# Walking through a nanobody interface with CV_3559

The starting design is a 126-residue nanobody modelled against the UPF0225 protein CV_3559 from Chromobacterium violaceum.

Target sequence: MKSKKQARAACPCGGGELAACCGRYLGPDASPAPTAQALMRSRYSAYALGLEDYLLATWHPSTRPEALHLDEDAGVVKWIGLEVKRCEAGSERDAEGVVEFVARCKVGGKAERMHETSRFLREDGRWYYVSGLVA

Starting design: EVQLVESGGGLVQPGGSLRLSCAASGRNLYFLAMAWYRQAPGKGRELVAGIAALGGTNYADSVKGRFTISRDNAKNTLYLQMNSLRPEDTAVYYCAASLENELGEGSRNPEYWDYWGQGTLVTVSS

Predicted complex (target, then binder):
């Protein structure tokens, strides 16, 4: 049977077991991410896990794409690490947040590094990703 | 620094197809927002299609269903597949890239884009 062979998955974001980390936010009945950093980490994990609906649902409408073709990256892009460098605001009581991070992946087998400072807004009690500036 | 070089323009009959390429160097384009713009004679540059960093896409209404933006990350190249071409598609087509990684409303403004190619002419005429 399948249950014993499913080792508890590590969270792609590096924060421990998935279920106790980003998995708290990724399901249809899950709680919303409470901070900009939690949202940023969960979106990284969603990219790594191919969770397109979560990405679109947590995207601020002002920047949300018309289509996200995440399945076209499958087998080409593999996310291999995340380091959060700095957070500015973004607490449960803030309206805005900034998270600076480095994400690492392989694209076509070549290691790549993305250093981004991302902006987040909290509206109606929920955090949304707006955009980032790549360094 | 990012450098962008377009190719693939030419003369094509109405109803025909053409694929434009934009070779990028300096950065992996997967992490950039990129776009195709066009400029018809006597008009300003207008957004045709965009692709956000990490993959989201948007299109101008006039090209939806006919044009497809895509990229080949291994070749660091952006493409525009143009089908069912019409005379009003005649323009110089430009590749653009931005360090701002999403396609917000500001992306319709040419000043949003940090890097531009030289352009490639597409003429649709019988």
């Amino acid at each position: 049977m399948k249950s014993k062979k499913q080792a508890r998955a590590a969270c792609p974001c590096g924060g421990g077991e998935l279920a106790a980390c980003c998995g708290r936010y990724l399901g249809p009945d899950a709680s919303p991410a409470p901070t900009a950093q939690a949202l940023m980490r969960s979106r990284y994990s969603a990219y790594a896990l191919g969770l397109e609906d979560y990405l679109l649902a947590t995207w601020h409408p002002s920047t949300r794409p018309e289509a996200l073709h995440l399945d076209e990256d499958a087998g080409v892009v593999k996310w291999i690490g995340l380091e959060v460098k700095r957070c500015e605001a973004g607490s449960e009581r803030d309206a805005e947040g900034v998270v600076e991070f480095v994400a690492r992946c392989k694209v076509g087998g070549k290691a790549e590094r993305m250093h981004e400072t991302s902006r987040f807004l909290r509206e109606d009690g929920r955090w949304y990703y707006v955009s980032g500036l790549v360094a | 620094e990012v450098q962008l070089v377009e190719s693939g323009g030419g003369l094509v009959q109405p109803g025909g197809s053409l694929r434009l390429s934009c070779a990028a160097s300096g950065r992996n384009l997967y992490f950039l927002a990129m776009a195709w713009y066009r400029q018809a004679p006597g008009k300003g540059r207008e957004l045709v299609a965009g692709i956000a960093a990490l993959g989201g896409t948007n299109y101008a209404d006039s090209v939806k269903g006919r044009f497809t933006i895509s990229r080949d990350n291994a070749k660091n190249t952006l493409y525009l597949q143009m089908n069912s071409l019409r005379p009003e598609d005649t323009a110089v087509y430009y590749c653009a890239a931005s360090l701002e990684n999403e396609l917000g409303e500001g992306s319709r403004n040419p000043e949003y884009w940090d890097y531009w190619g030289q352009g490639t002419l597409v003429t649709v005429s019988s």

All three binding loops (CDRs) meet the target. In CDR1, Tyr30 and Phe31 cover a patch that includes target Val77 and Met114. In CDR2, Leu54 rests against target Tyr47 and Trp79, while Thr57 pairs backbone to backbone with target Glu66 and Ala67. In CDR3, Leu99 and Asn101 pair similarly with the target's C-terminal strand.

Numbering is sequential along each chain and follows no antibody scheme. Every structure and change in binding here is computed, and none has been checked by experiment.

## 1. Leu99→Gly

With Leu99→Gly, predicted affinity worsens. Leu99 shares a backbone hydrogen bond with target Val134, but the glycine variant cannot be placed reliably on the target. Glycine could make the same bond, so its flexibility may be the problem. Leucine stays.

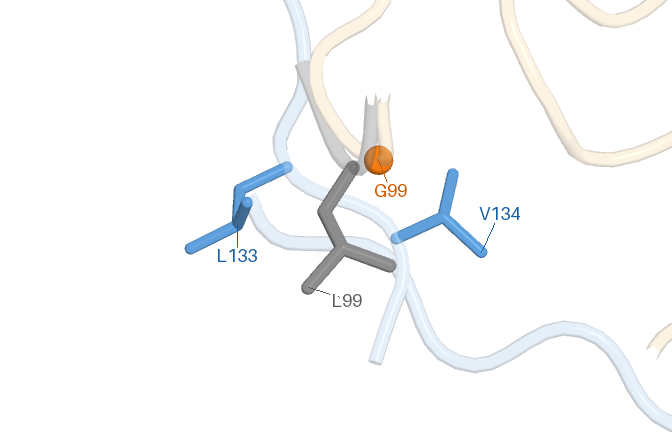
Leu99→Gly beside target Leu133 and Val134, with the old side chain gray, the new one orange and target residues blue. Dashes in these pictures mark polar contacts in a single prediction; a bond that most other predictions lack is treated as absent in the text.

## 2. Ala53→Lys + Leu103→Ala + Gly106→Arg

Together, these replacements raise predicted affinity. None of the old residues touches the target consistently. Lys53 in CDR2 now forms a salt bridge with target Glu116, bonds to the backbone of target Gly132 and lies along target Met114 and Val134. Lysine suits such a site, with its hydrocarbon stem and charged tip.

In CDR3, Ala103 meets target Pro65, while Arg106 finds no lasting partner. Binder Asn58 and Tyr59 lose hydrogen bonds to target Glu66, as does Asn101 to target Glu116. No replacement can be credited alone, and all three are carried forward.

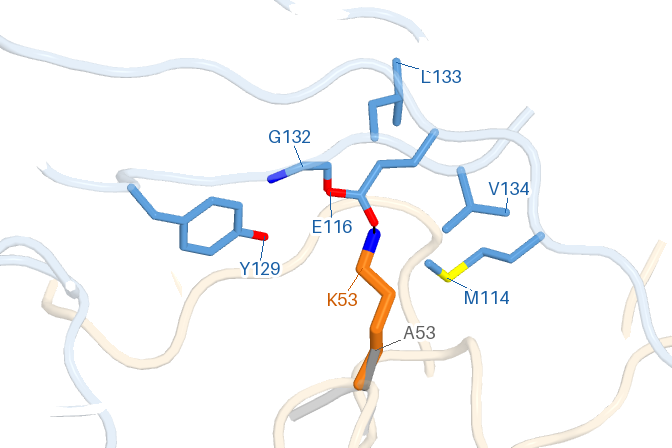
Ala53→Lys among target Met114, Glu116, Gly132 and Val134.

## 3. Tyr30→Phe + Asn58→Asp + Leu99→Arg

This variant is predicted to perform on par with the best design so far. Phe30 loses tyrosine's hydrogen bond to target Asp73. Asp58 in CDR2 gains one to the backbone of target Glu66 but brings like charges together. Arg99 keeps the backbone pairing and adds contact with target Leu133 and Val134. Gains and losses may cancel, and the set is not kept.

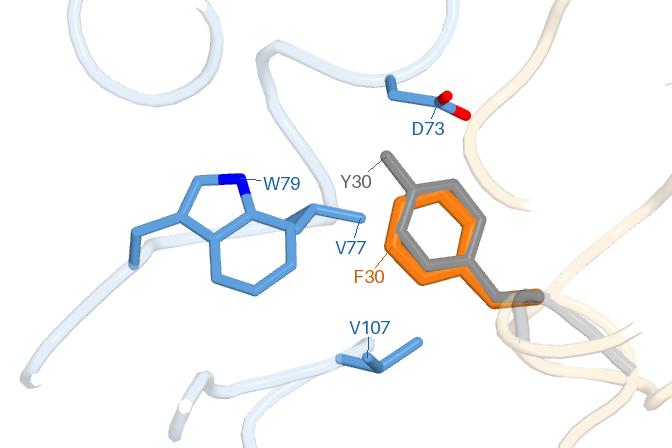
Tyr30→Phe with target Asp73, Val77, Trp79 and Val107.

## 4. Tyr30→Phe

For Tyr30→Phe alone, computed affinity stays about level. The ring still lies against target Val77 and Trp79 but no longer engages target Asp73, which binder Arg71 now meets in a salt bridge. The hydroxyl appears dispensable, though removing it brings no gain and Tyr30 remains.

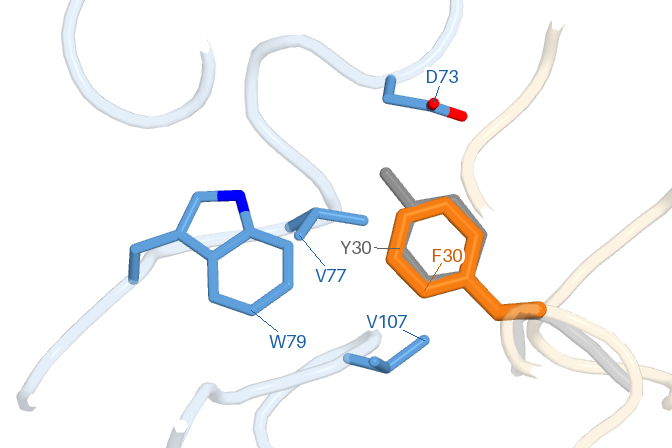
Tyr30→Phe near target Asp73, Val77, Trp79 and Val107.

## 5. Arg27→Ile

Arg27→Ile greatly destabilizes the modelled complex. Arg27 in CDR1 hydrogen-bonds to the backbone of Ala135, the target's last residue, and with isoleucine no dependable binding arrangement emerges. A short, nonpolar side chain cannot supply that bond, which may be an anchor. Arginine is retained.

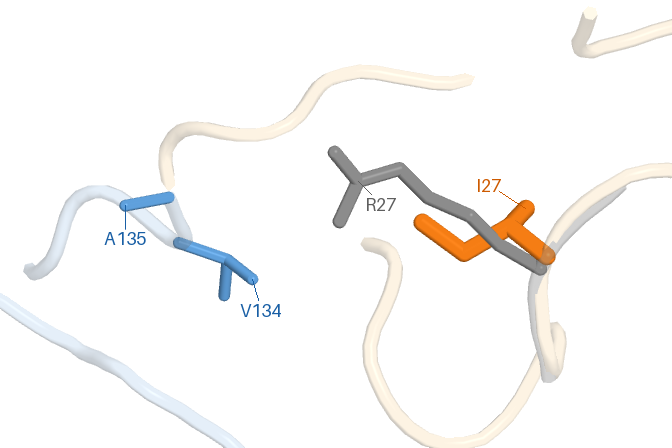
Arg27→Ile beside target Val134 and Ala135.

## 6. Glu100→Asp

With Glu100→Asp, predicted affinity is roughly maintained. Glu100 in CDR3 only grazes target Ser131, Gly132 and Leu133, whereas Asp100 forms a salt bridge with target Arg119. Losses elsewhere, including the bond from binder Lys53 to target Gly132, may offset it. Glu100 stays.

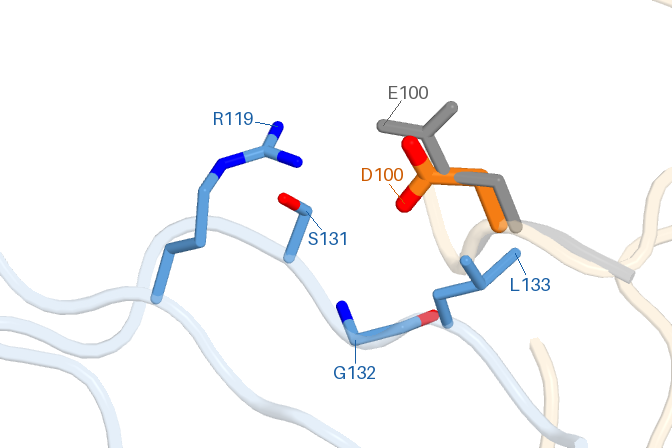
Glu100→Asp with target Arg119, Ser131, Gly132 and Leu133.

## 7. Glu100→Met

Glu100→Met lowers the binder's predicted affinity. Methionine settles against target Leu133, which glutamate only brushes. Binder Lys53 again loses its bond to target Gly132, but that also happens with aspartate, so the missing negative charge near target Arg119 is a likelier cause. The replacement is dropped.

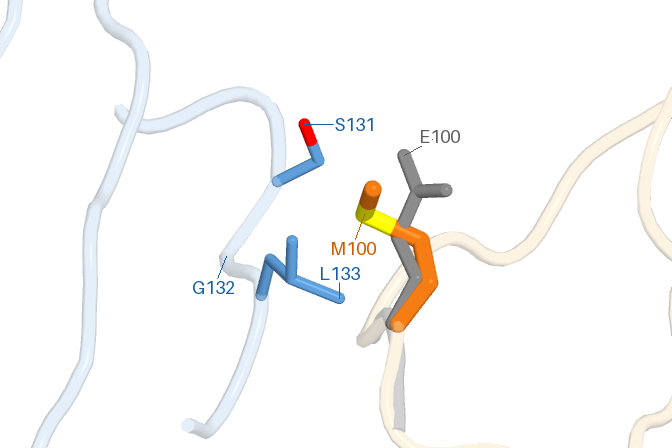
Glu100→Met beside target Ser131, Gly132 and Leu133.

## 8. Glu105→Arg

The Glu105→Arg variant is expected to perform worse than the best design so far. In CDR3, glutamate skims target Ser62, and arginine skims target Pro61 and Ser62, which explains little. The charge reversal may act indirectly, since contacts loosen in CDR2, including the pairing of Thr57 with target Glu66. Glu105 is kept.

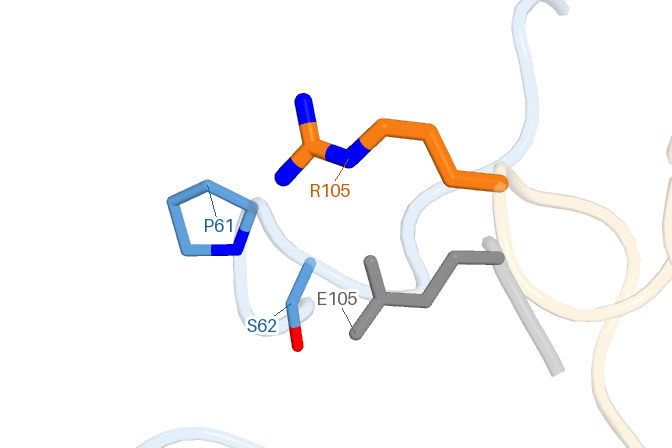
Glu105→Arg near target Pro61 and Ser62.

## 9. Gly104→Leu

For Gly104→Leu, computed affinity falls. Gly104 in CDR3 lightly touches target Ser62 and Thr63, while leucine makes no sustained contact. The loop may need glycine's small size or backbone freedom, although the contacts cannot settle this. Glycine remains.

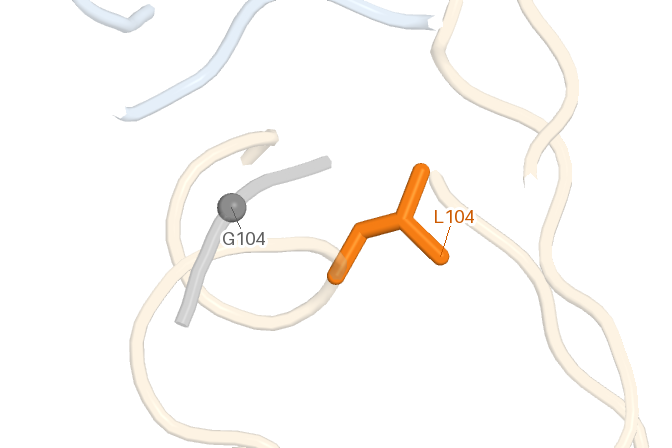
Gly104→Leu, with the old binder overlaid on the new pose and no target residue near enough to draw.

## 10. Glu102→Ile

Glu102→Ile stabilizes the modelled complex. Glu102 in CDR3 rests against target Thr63, yet isoleucine has no regular partner. The benefit may come through its neighbours: binder Glu100 now hydrogen-bonds to target Ser131 and leans on target Leu133, and binder Arg106 reaches target Thr63. Ile102 is carried forward.

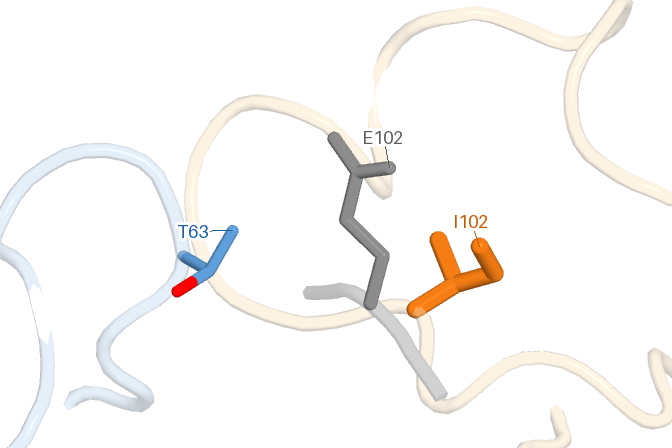
Glu102→Ile beside target Thr63.

## 11. Glu100→Ser + Gly104→Gln + Arg106→Gln

With these replacements, predicted affinity worsens sharply. In the best design so far, Glu100 forms a salt bridge with target Arg119 and a hydrogen bond with target Ser131, while Gly104 and Arg106 lie by target Thr63. The variant has no trustworthy placement. Losing the acid and the glycine fits earlier setbacks, but the effects cannot be separated. None is kept.

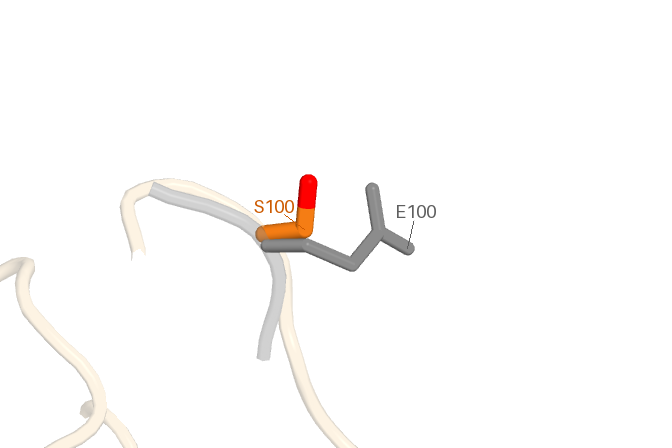
Glu100→Ser, with the old binder overlaid on the new pose and no target residue within drawing range.

## 12. Glu100→Ile

Glu100→Ile reduces predicted affinity. Isoleucine preserves contact with target Leu133 but gives up the salt bridge to target Arg119 and the hydrogen bond to target Ser131. As with methionine, nonpolar contact seems a poor substitute for the acid, so Glu100 stays.

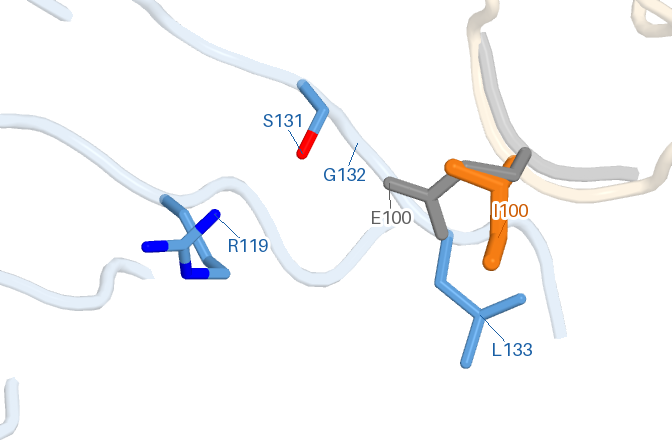
Glu100→Ile with target Arg119, Ser131, Gly132 and Leu133.

## 13. Tyr30→Ser + Leu99→Arg + Arg106→Glu

This variant is predicted to perform slightly worse than the best design so far. Ser30 touches target Val107 instead of Asp73 and Val77. Arg99 keeps its backbone pairing and adds contact with target Leu133. Glu106 still meets target Thr63 and removes a positive charge near target Arg119. The lost aromatic ring may outweigh these apparent gains, but its effect is not isolated. The set is dropped.

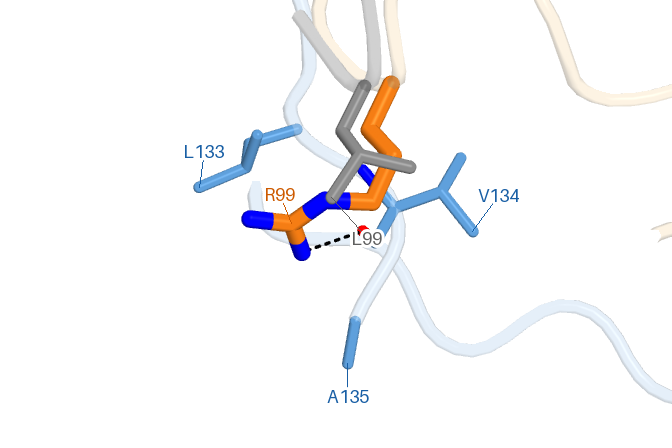
Leu99→Arg along target Leu133, Val134 and Ala135.

## 14. Arg27→Ile + Tyr30→Val + Asn101→Ser

For this variant, computed affinity falls steeply. The original side chains hydrogen-bond to target Ala135, Asp73 and Tyr129, respectively, and the new complex is too uncertain to interpret. Arg27→Ile is very costly alone and could suffice to explain the result. All three originals remain.

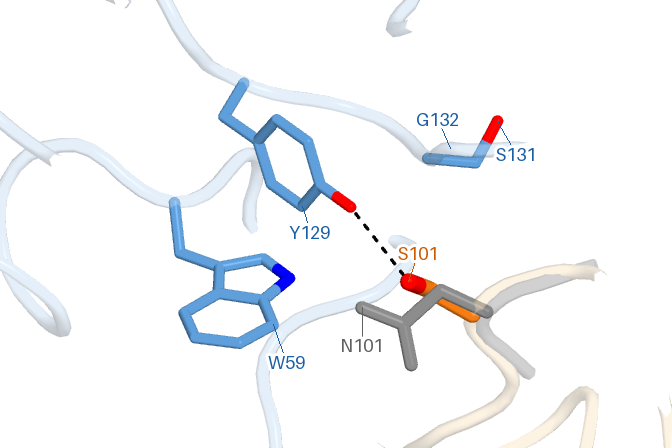
Asn101→Ser among target Trp59, Tyr129, Ser131 and Gly132.

## 15. Asn58→Asp

Asn58→Asp is predicted to stabilize the complex. Asn58 simply lies against target Glu66, whereas aspartate hydrogen-bonds to that residue's backbone and contacts target Pro65. This fit apparently outweighs having two acids close together. Asp58, earlier part of a neutral combination, is carried forward.

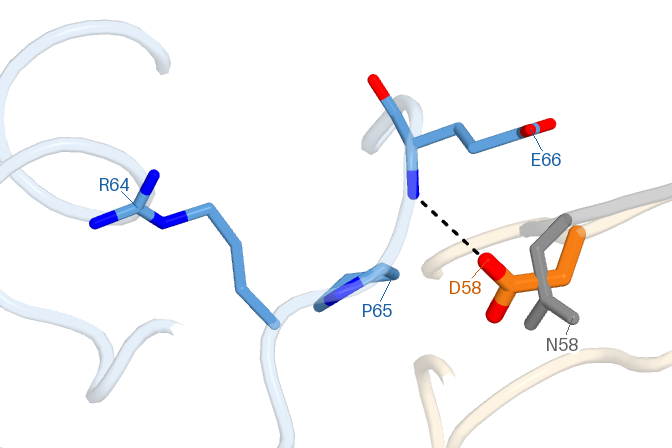
Asn58→Asp beside target Arg64, Pro65 and Glu66.

## 16. Tyr59→Asn

With Tyr59→Asn, predicted affinity is essentially maintained. Both residues bond to target Glu66 through their own CDR2 backbone, which probably explains the tolerance. Binder Tyr30 and Arg71 lose their hold on target Asp73 at no clear cost. Tyr59 stays.

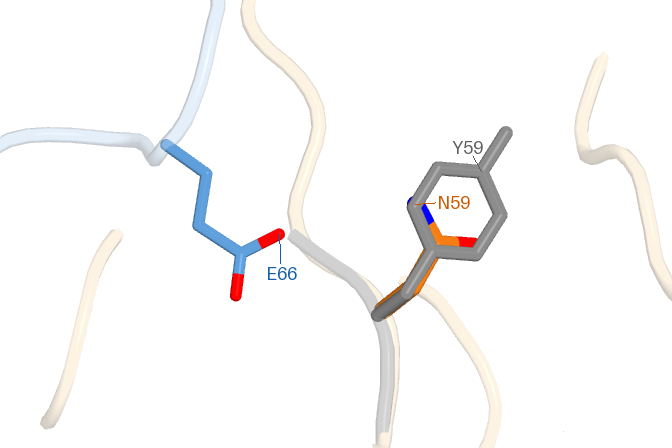
Tyr59→Asn beside target Glu66.

## The final design and what the target wants

The best design overall is variant 15, carrying Ala53→Lys + Asn58→Asp + Glu102→Ile + Leu103→Ala + Gly106→Arg. It is predicted to bind far better than the start, and its interface is modelled with confidence.

Final design: EVQLVESGGGLVQPGGSLRLSCAASGRNLYFLAMAWYRQAPGKGRELVAGIAKLGGTDYADSVKGRFTISRDNAKNTLYLQMNSLRPEDTAVYYCAASLENIAGERSRNPEYWDYWGQGTLVTVSS

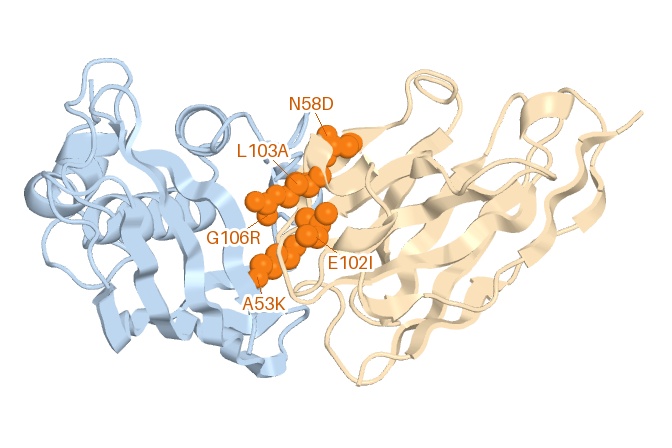
The whole final complex, with the target pale blue, the binder pale orange and side chains that differ from the start as orange spheres.

The predictions favor a binder that pairs its backbone with two stretches of the target: the loop around Glu66, through binder Thr57, and the C-terminal strand, through binder Leu99 and Asn101. Aromatic rings at binder positions 30 and 31, together with Leu54, cover nonpolar surface, though 31 and 54 are never varied.

Among binder side chains, they favor arginine at 27 for the target's terminal backbone, aspartate at 58 for the backbone of target Glu66, and an acid at 100 near target Arg119. Isoleucine at 102 seems to help indirectly. Lysine at 53 complements target Glu116, though it is tested only alongside Ala103 and Arg106.

They disfavor isoleucine at binder position 27, glycine at 99, nonpolar residues at 100, bulk at 104 and arginine at 105.